Designing a minibinder against a bacterial DNA-binding helix-turn-helix protein

Target sequence: MDQLTDVLVAISHPSRRAIIGKLAESGPTRFTDIAKQFDVALNAVTKHLKLLERAGLINREKQGREVLISFKAEPLREVAGWMHEYERFWNERLDQFERYFKEKKK

Starting binder sequence: MSRSEMSPEEKVEFIREVMREFLREAYDLLTPLVERIDRGEVDAGGVARDLERVSDAMKSALERLAERVLEQ

Structure prediction before any mutation:
């Protein structure tokens, strides 16, 4: 459940969605280029990237003196899988409750 | 007010339907998005829009639950 929450928090802000979109399209991108493209203060970019990293949606790699940021889709795949399994599990439990109540009305 | 007082059974059914709708919509958005990403068929705007729709679905579900459950 922590991963679902982290992913949902990460995608809830328009700047973070735009960062994800750019990284998915363009591939590994320098931290400073992200800050320039989105015209936000460096401390704001750092906070956005921290939340994305917490969700596992980005990876940081040091390349010489630079840090490259890359998008990782795996958390989205894992969350989608969880949503599918949770829907099935929850519906089965509610169906069991409905059968129980119908039996008691007899 | 009668609109704000649900029986326990009505609360369960309402929560179930709201959750089912959210989970289904989010799954239907995320699965094709991940498949397009895996194929390299992405653009920045499209990814951002699909993620916005998931976030919007979550906010809508939370608002519906708060409105109907918290009024009790």
């Amino acid at each position: 459940m922590d991963q679902l929450t982290d992913v949902l928090v990460a995608i809830s802000h328009p700047s973070r969605r735009a960062i994800i979109g750019k990284l998915a399209e363009s591939g590994p991108t320098r931290f400073t280029d992200i800050a320039k493209q989105f015209d936000v203060a460096l401390n704001a970019v750092t906070k956005h990237l921290k939340l994305l990293e917490r969700a596992g949606l980005i990876n940081r790699e040091k390349q010489g003196r630079e840090v490259l940021i890359s998008f990782k889709a795996e958390p989205l795949r894992e969350v989608a899988g969880w949503m599918h399994e949770y829907e099935r599990f929850w519906n089965e439990r509610l169906d069991q409750f409905e059968r129980y109540f119908k039996e008691k009305k007899k | 007010m009668s609109r704000s007082e649900m029986s326990p059974e009505e609360k369960v059914e309402f929560i179930r339907e709201v959750m089912r709708e959210f989970l289904r919509e989010a799954y239907d958005l995320l699965t094709p998005l991940v498949e397009r990403i895996d194929r390299g068929e992405v653009d920045a705007g499209g990814v951002a829009r699909d993620l916005e729709r998931v976030s919007d679905a979550m906010k809508s579900a939370l608002e519906r639950l708060a409105e109907r459950v918290l009024e009790q």

All complexes described here are computer models, and every binding outcome is a prediction drawn from them, not a measurement.

What does V42R do in the binder's loop? It is predicted to be severely damaging compared with the reference, the best design so far, which here is the starting binder. Val42 rests against target Ala24, whereas arginine lies against target Glu25. Binder Ala44 loses its backbone hydrogen bond to that glutamate, and binder Glu52 its salt bridge to target Arg17. Despite a new salt bridge from binder Arg24 to target Glu87, the long side chain seems to unseat its neighbors.

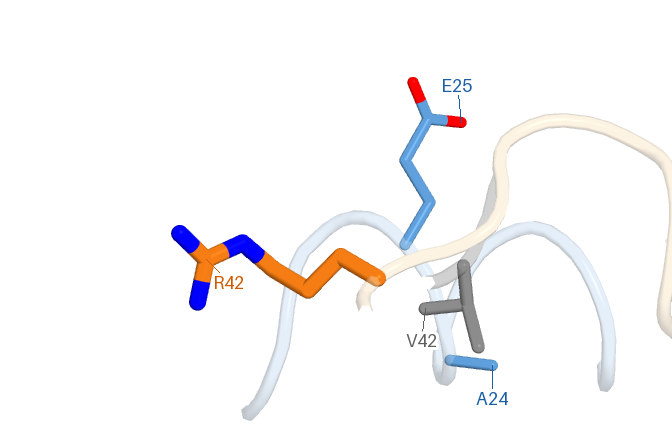
V42R beside target Ala24 and Glu25, with the old side chain in gray, the new one in orange and target residues in blue. These views use one predicted model apiece and draw its polar contacts as dashes; some don't hold up in repeat predictions, and the text doesn't count them.

How does Y27A, in the first helix, fare? It is predicted to strengthen binding, and this candidate becomes the reference. Tyr27 touches target Ala80 and His84, while alanine keeps only His84. Binder Pro8 and Val12 also gain contacts, with target Phe101 and with Leu94 and Phe97 respectively. Removing the ring may let the helix settle more comfortably.

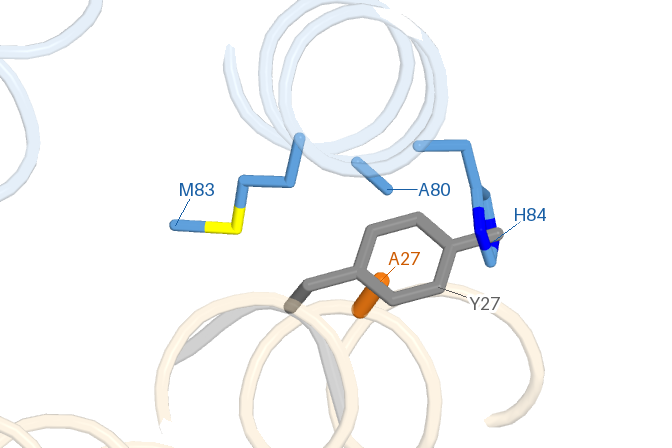
Y27A with target Ala80, Met83 and His84.

What follows from L51E in the second helix? The mutation is predicted to be highly deleterious. Leu51 nestles among target Ile11, Arg17 and Ile20, but with glutamate the binder finds no reliable placement. Burying a charge against two isoleucines probably costs more than the nearby arginine can repay.

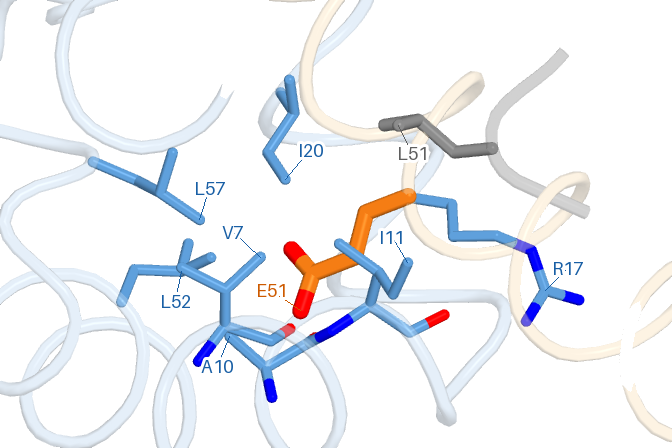
L51E, overlaid on the earlier design's pose, near target Ile11, Arg17 and Ile20.

What about A44N, at the start of that helix? It is predicted to weaken binding. Ala44 fits against target Gly21 and Glu25, with a backbone hydrogen bond to the latter. Asparagine only grazes Glu25, and although binder Gly45 takes over the hydrogen bond, the salt bridge from binder Glu52 to target Arg17 is lost. Such a close approach seems to leave little room for a larger side chain.

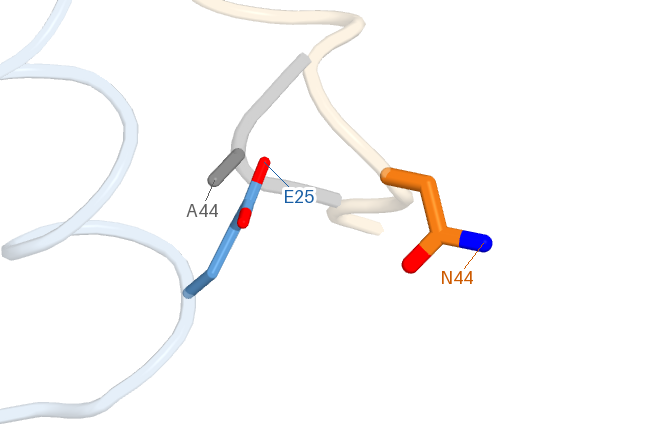
A44N near target Glu25, with the old binder overlaid on the new pose.

How does the first helix respond to A26G? The change is predicted to be neutral, and the reference keeps alanine. Ala26 leans on target Met83, which glycine hardly reaches. Binder Leu30 shifts from Met83 to target Val79 and Ala80, perhaps making up for the missing methyl group.

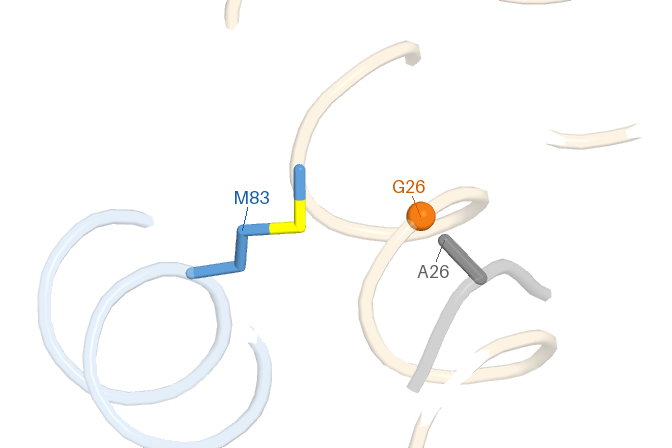
A26G beside target Met83.

And the same substitution in the second helix, A48G? This one is predicted to weaken binding greatly. Ala48 presses against target Arg17, and glycine retains only a trace of that contact. Farther away, binder Arg16 loses a salt bridge to target Asp95. The methyl group may both fill a snug space and steady the helix, since glycine makes a backbone more flexible.

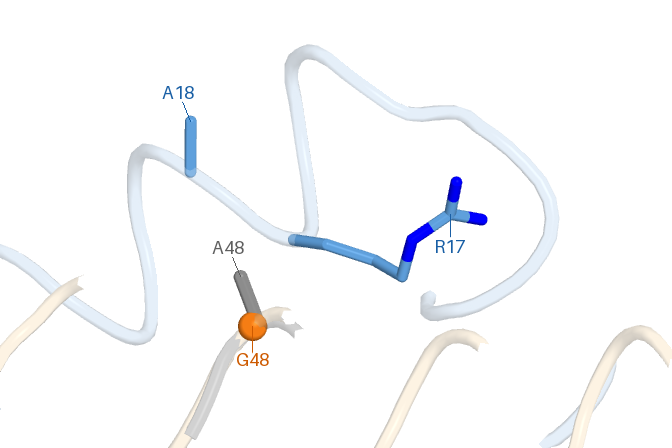
A48G with target Arg17 and Ala18.

What is the effect of L33R, in the first helix? It is predicted to be very damaging. Neither side chain has a lasting contact with the target, so direct contacts do not explain the result, although binder Arg20 loses its salt bridge to target Glu87. Leu33 may help hold the binder's helices together, a job poorly suited to a charged residue.

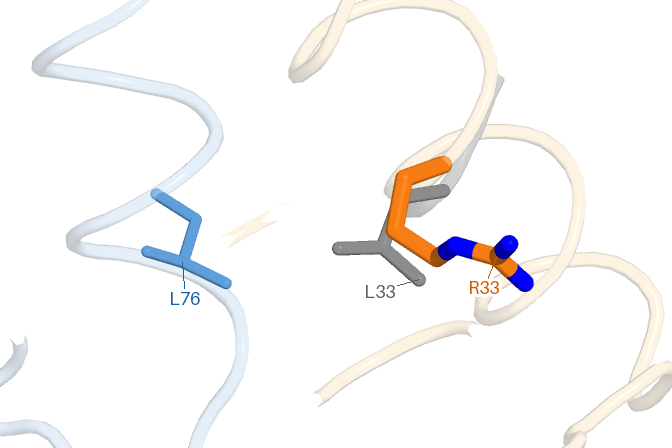
L33R near target Leu76.

Returning to position 27, what does A27W do? It is predicted to weaken binding sharply. Tryptophan keeps alanine's contact with target His84 and adds Ala80, as tyrosine did, while binder Pro8 and Val12 lose their hold on the target. A large ring may prop the helix away from its preferred position.

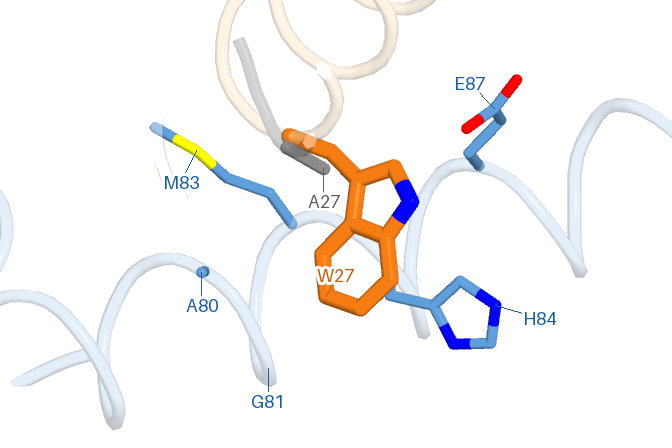
A27W among target Ala80, Met83, His84 and Glu87.

How does a flexible side chain fare there, with A27M? It is predicted to be deleterious, though less so than tryptophan. Methionine touches target Met83 as well as His84, but the salt bridge from binder Arg20 to target Glu87 disappears. Alanine outperforms all three larger residues, which suggests that small size matters more here than extra contact.

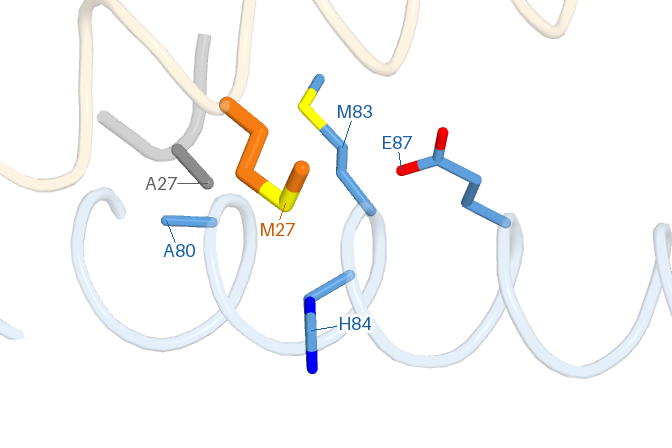
A27M among target Ala80, Met83, His84 and Glu87.

What happens with V12Y, early in the first helix? It is predicted to be tolerated, without displacing the reference. Val12 touches target Leu94 and Phe97, and tyrosine keeps only Leu94. Elsewhere, binder Thr31 gains a hydrogen bond to target His84 while binder Arg16 loses its salt bridge to target Asp95, and these changes may offset each other.

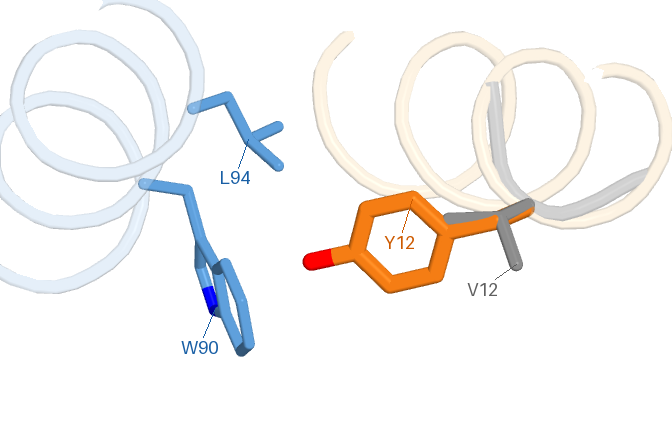
V12Y near target Trp90 and Leu94, with the old binder overlaid on the new pose.

And I15T, a turn farther along? Predicted binding is essentially unchanged, so isoleucine stays. Ile15 lies against target Trp90, whereas the smaller, more polar threonine makes no persistent target contact. That hydrophobic touch apparently contributes little.

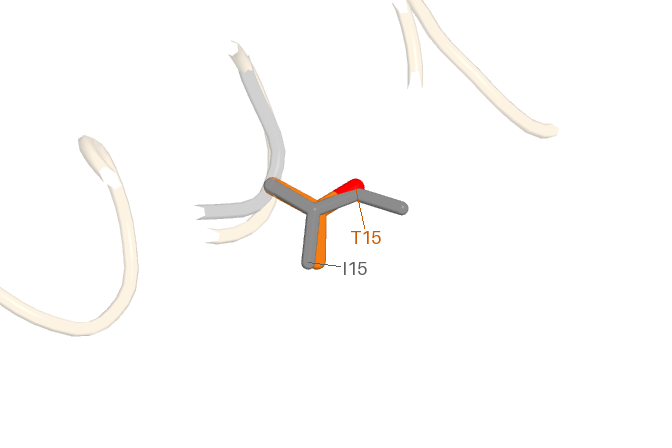
I15T, with the old binder overlaid on the new pose and no target residue close enough to draw.

What does L23V do in the middle of this helix? It is predicted to be neutral and is not carried forward. Leu23 meets target Met83, Tyr86 and Glu87, and valine preserves the first two contacts. The distant contacts of binder Pro8 and Val12 vanish without evident cost, which cautions against using them to explain other outcomes.

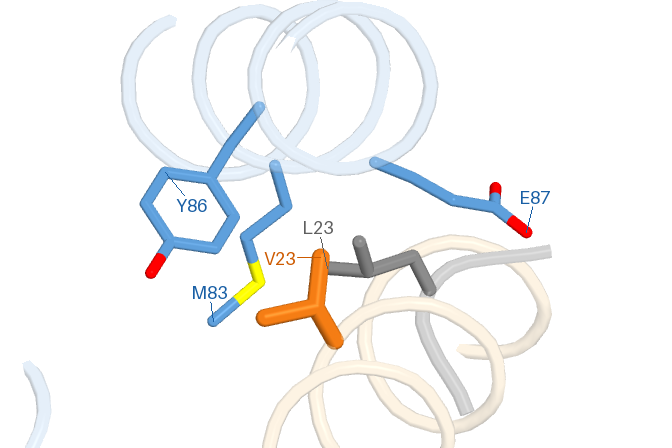
L23V with target Met83, Tyr86 and Glu87.

How does L23K compare? It is predicted to be strongly deleterious. Lysine touches only target Glu87, giving up Met83 and Tyr86, and binder Leu30 also slips off Met83. Taken with the valine result, this suggests that position 23 needs nonpolar packing against the methionine and tyrosine, which a nearby opposite charge cannot replace.

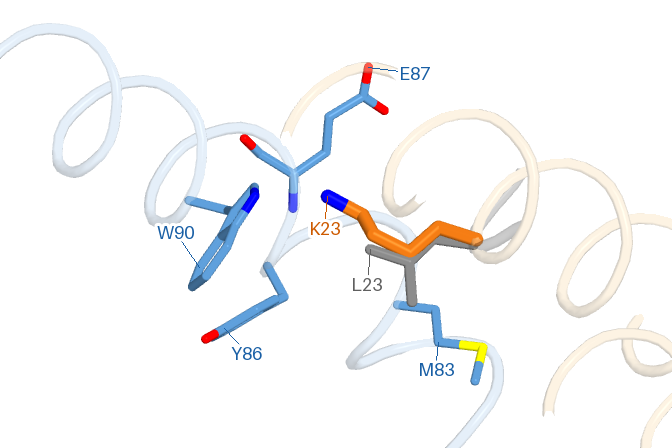
L23K with target Met83, Tyr86, Glu87 and Trp90.

What comes of V34I, toward the end of the first helix? It is predicted to be tolerated, and the reference is unchanged. Both side chains sit against target Leu76 and Arg77. Isoleucine is also branched and hydrophobic, and the site seems to accept its extra carbon without rewarding it.

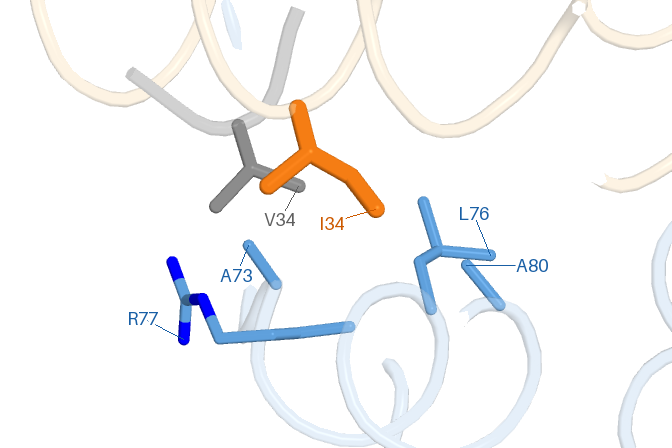
V34I with target Ala73, Leu76, Arg77 and Ala80.

What about M58H, in the second helix? It is predicted to be advantageous, and this candidate, which retains Y27A, becomes the reference. Histidine rests on target Leu8 just as methionine does. Binder Ser55 now reaches target Ile11 and binder Arg20 reaches target Trp90, while binder Pro8 and Val12 lose their contacts. The compact ring may seat the helix better, though the contacts give no firm explanation.

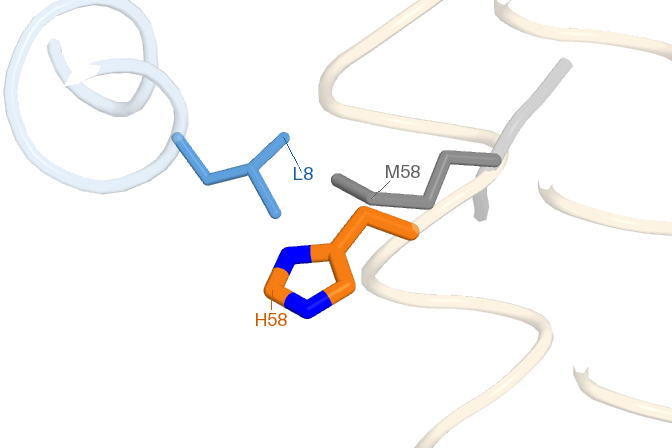
M58H beside target Leu8.

How does V42R behave on this new reference? It is predicted to weaken binding, less drastically than before. Val42 now only brushes target Ala24 and Glu25. Arginine lies against Glu25, and binder Ala44 again loses its backbone hydrogen bond to that residue. The repeated loss suggests that arginine interferes with the docking of the second helix.

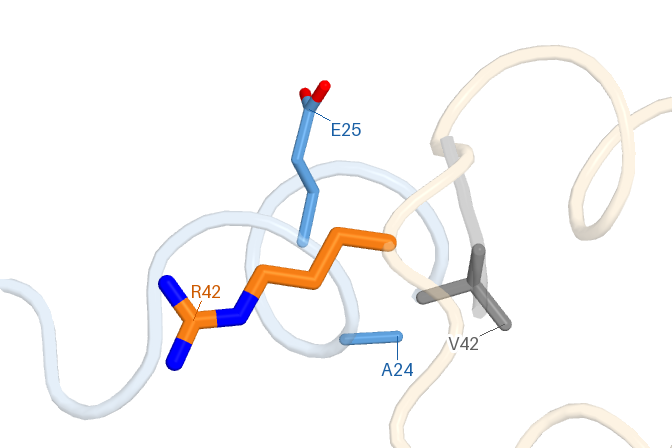
V42R on the updated reference, beside target Ala24 and Glu25.

What does I37L change at the end of the first helix? It is predicted to be neutral, so isoleucine remains. Either isomer packs against target Phe71, which suggests that a hydrophobic side chain of this size is enough, whatever its branching. Binder Arg20 loses contact with target Trp90 at no apparent cost.

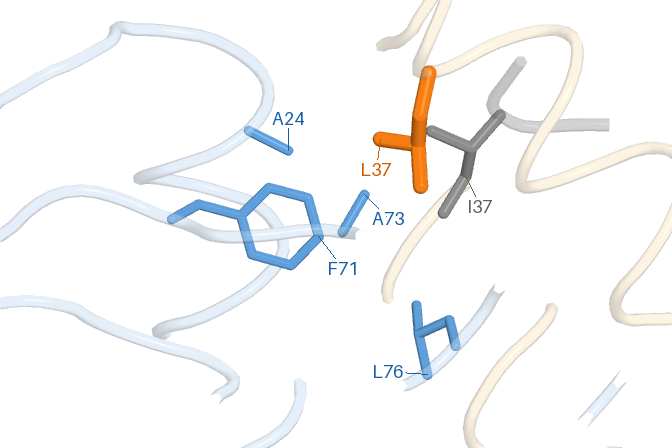
I37L with target Ala24, Phe71, Ala73 and Leu76.

What is the result of M19L, also in the first helix? The mutation is predicted to be tolerated but is not adopted. Neither residue stays in contact with the target, and leucine probably fills much the same hydrophobic role within the binder.

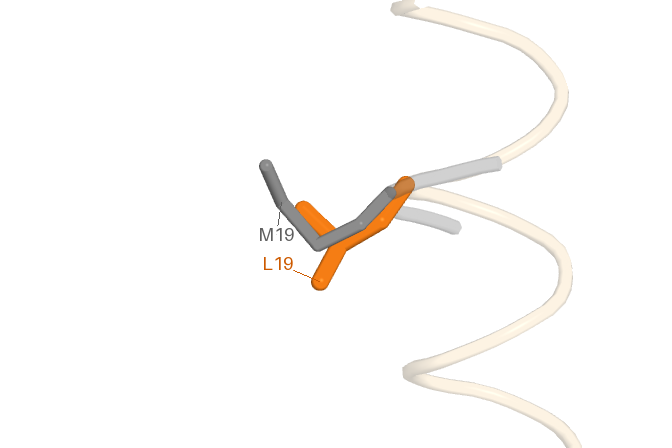
M19L, with no target residue close enough to draw.

And V12I? It is predicted to be neutral, leaving the reference as it is. Val12 has no stable target contact in this reference, and isoleucine creates none. As with tyrosine, the position appears to have little influence.

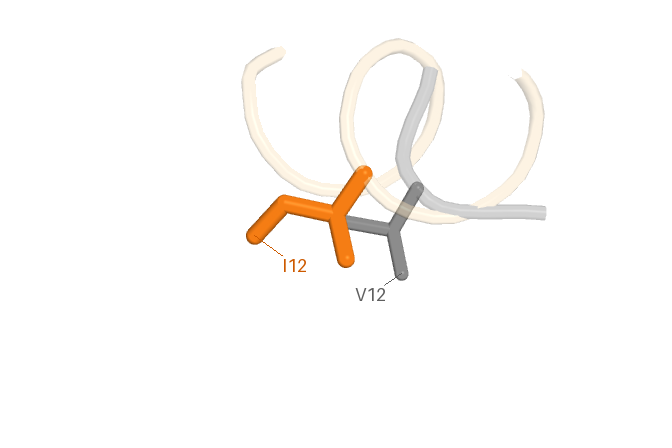
V12I, with no target residue close enough to draw.

The best design overall therefore carries Y27A and M58H. It is predicted to bind far better than the starting binder, and its interface is modeled with confidence.

Final binder sequence: MSRSEMSPEEKVEFIREVMREFLREAADLLTPLVERIDRGEVDAGGVARDLERVSDAHKSALERLAERVLEQ

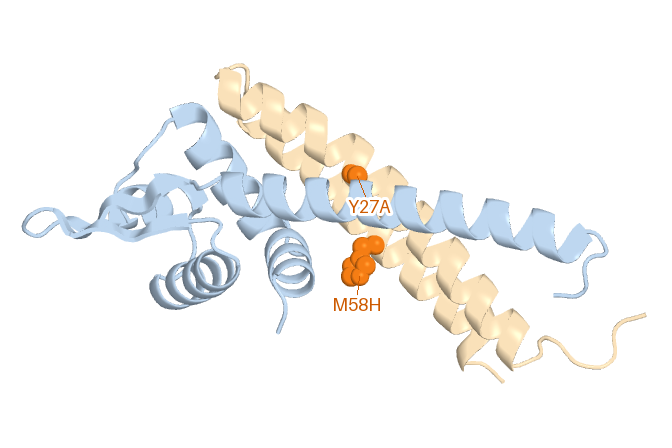
The final complex, with the target in pale blue, the binder in pale orange and the side chains that differ from the start as orange spheres.

What, then, does this target want from a binder? The predictions favor two helices with hydrophobic anchors. On the second helix, Leu51 fills the site formed by target Ile11, Arg17, Ile20 and Leu76, and histidine is preferred to methionine at position 58, against target Leu8. On the first, leucine or valine at 23 covers target Met83 and Tyr86, valine or isoleucine at 34 meets target Leu76 and Arg77, and isoleucine or leucine at 37 meets target Phe71. Salt bridges from binder Arg24, Asp38 and Glu52 to target Glu87, Arg77 and Arg17, respectively, accompany this packing, though those binder positions remain untested.

Where the proteins come close, the predictions favor alanine: at 27 facing target Met83 and His84, at 44 facing target Gly21 and Glu25, and at 48 facing target Arg17. Binder positions 12, 15, 19 and 26 accept the substitutions tried. The changes predicted to hurt, and so worth avoiding, are bulk at 27, asparagine at 44, glycine at 48, and charged replacements for the hydrophobic residues at 23, 33, 42 and 51, even when an opposite charge on the target lies nearby.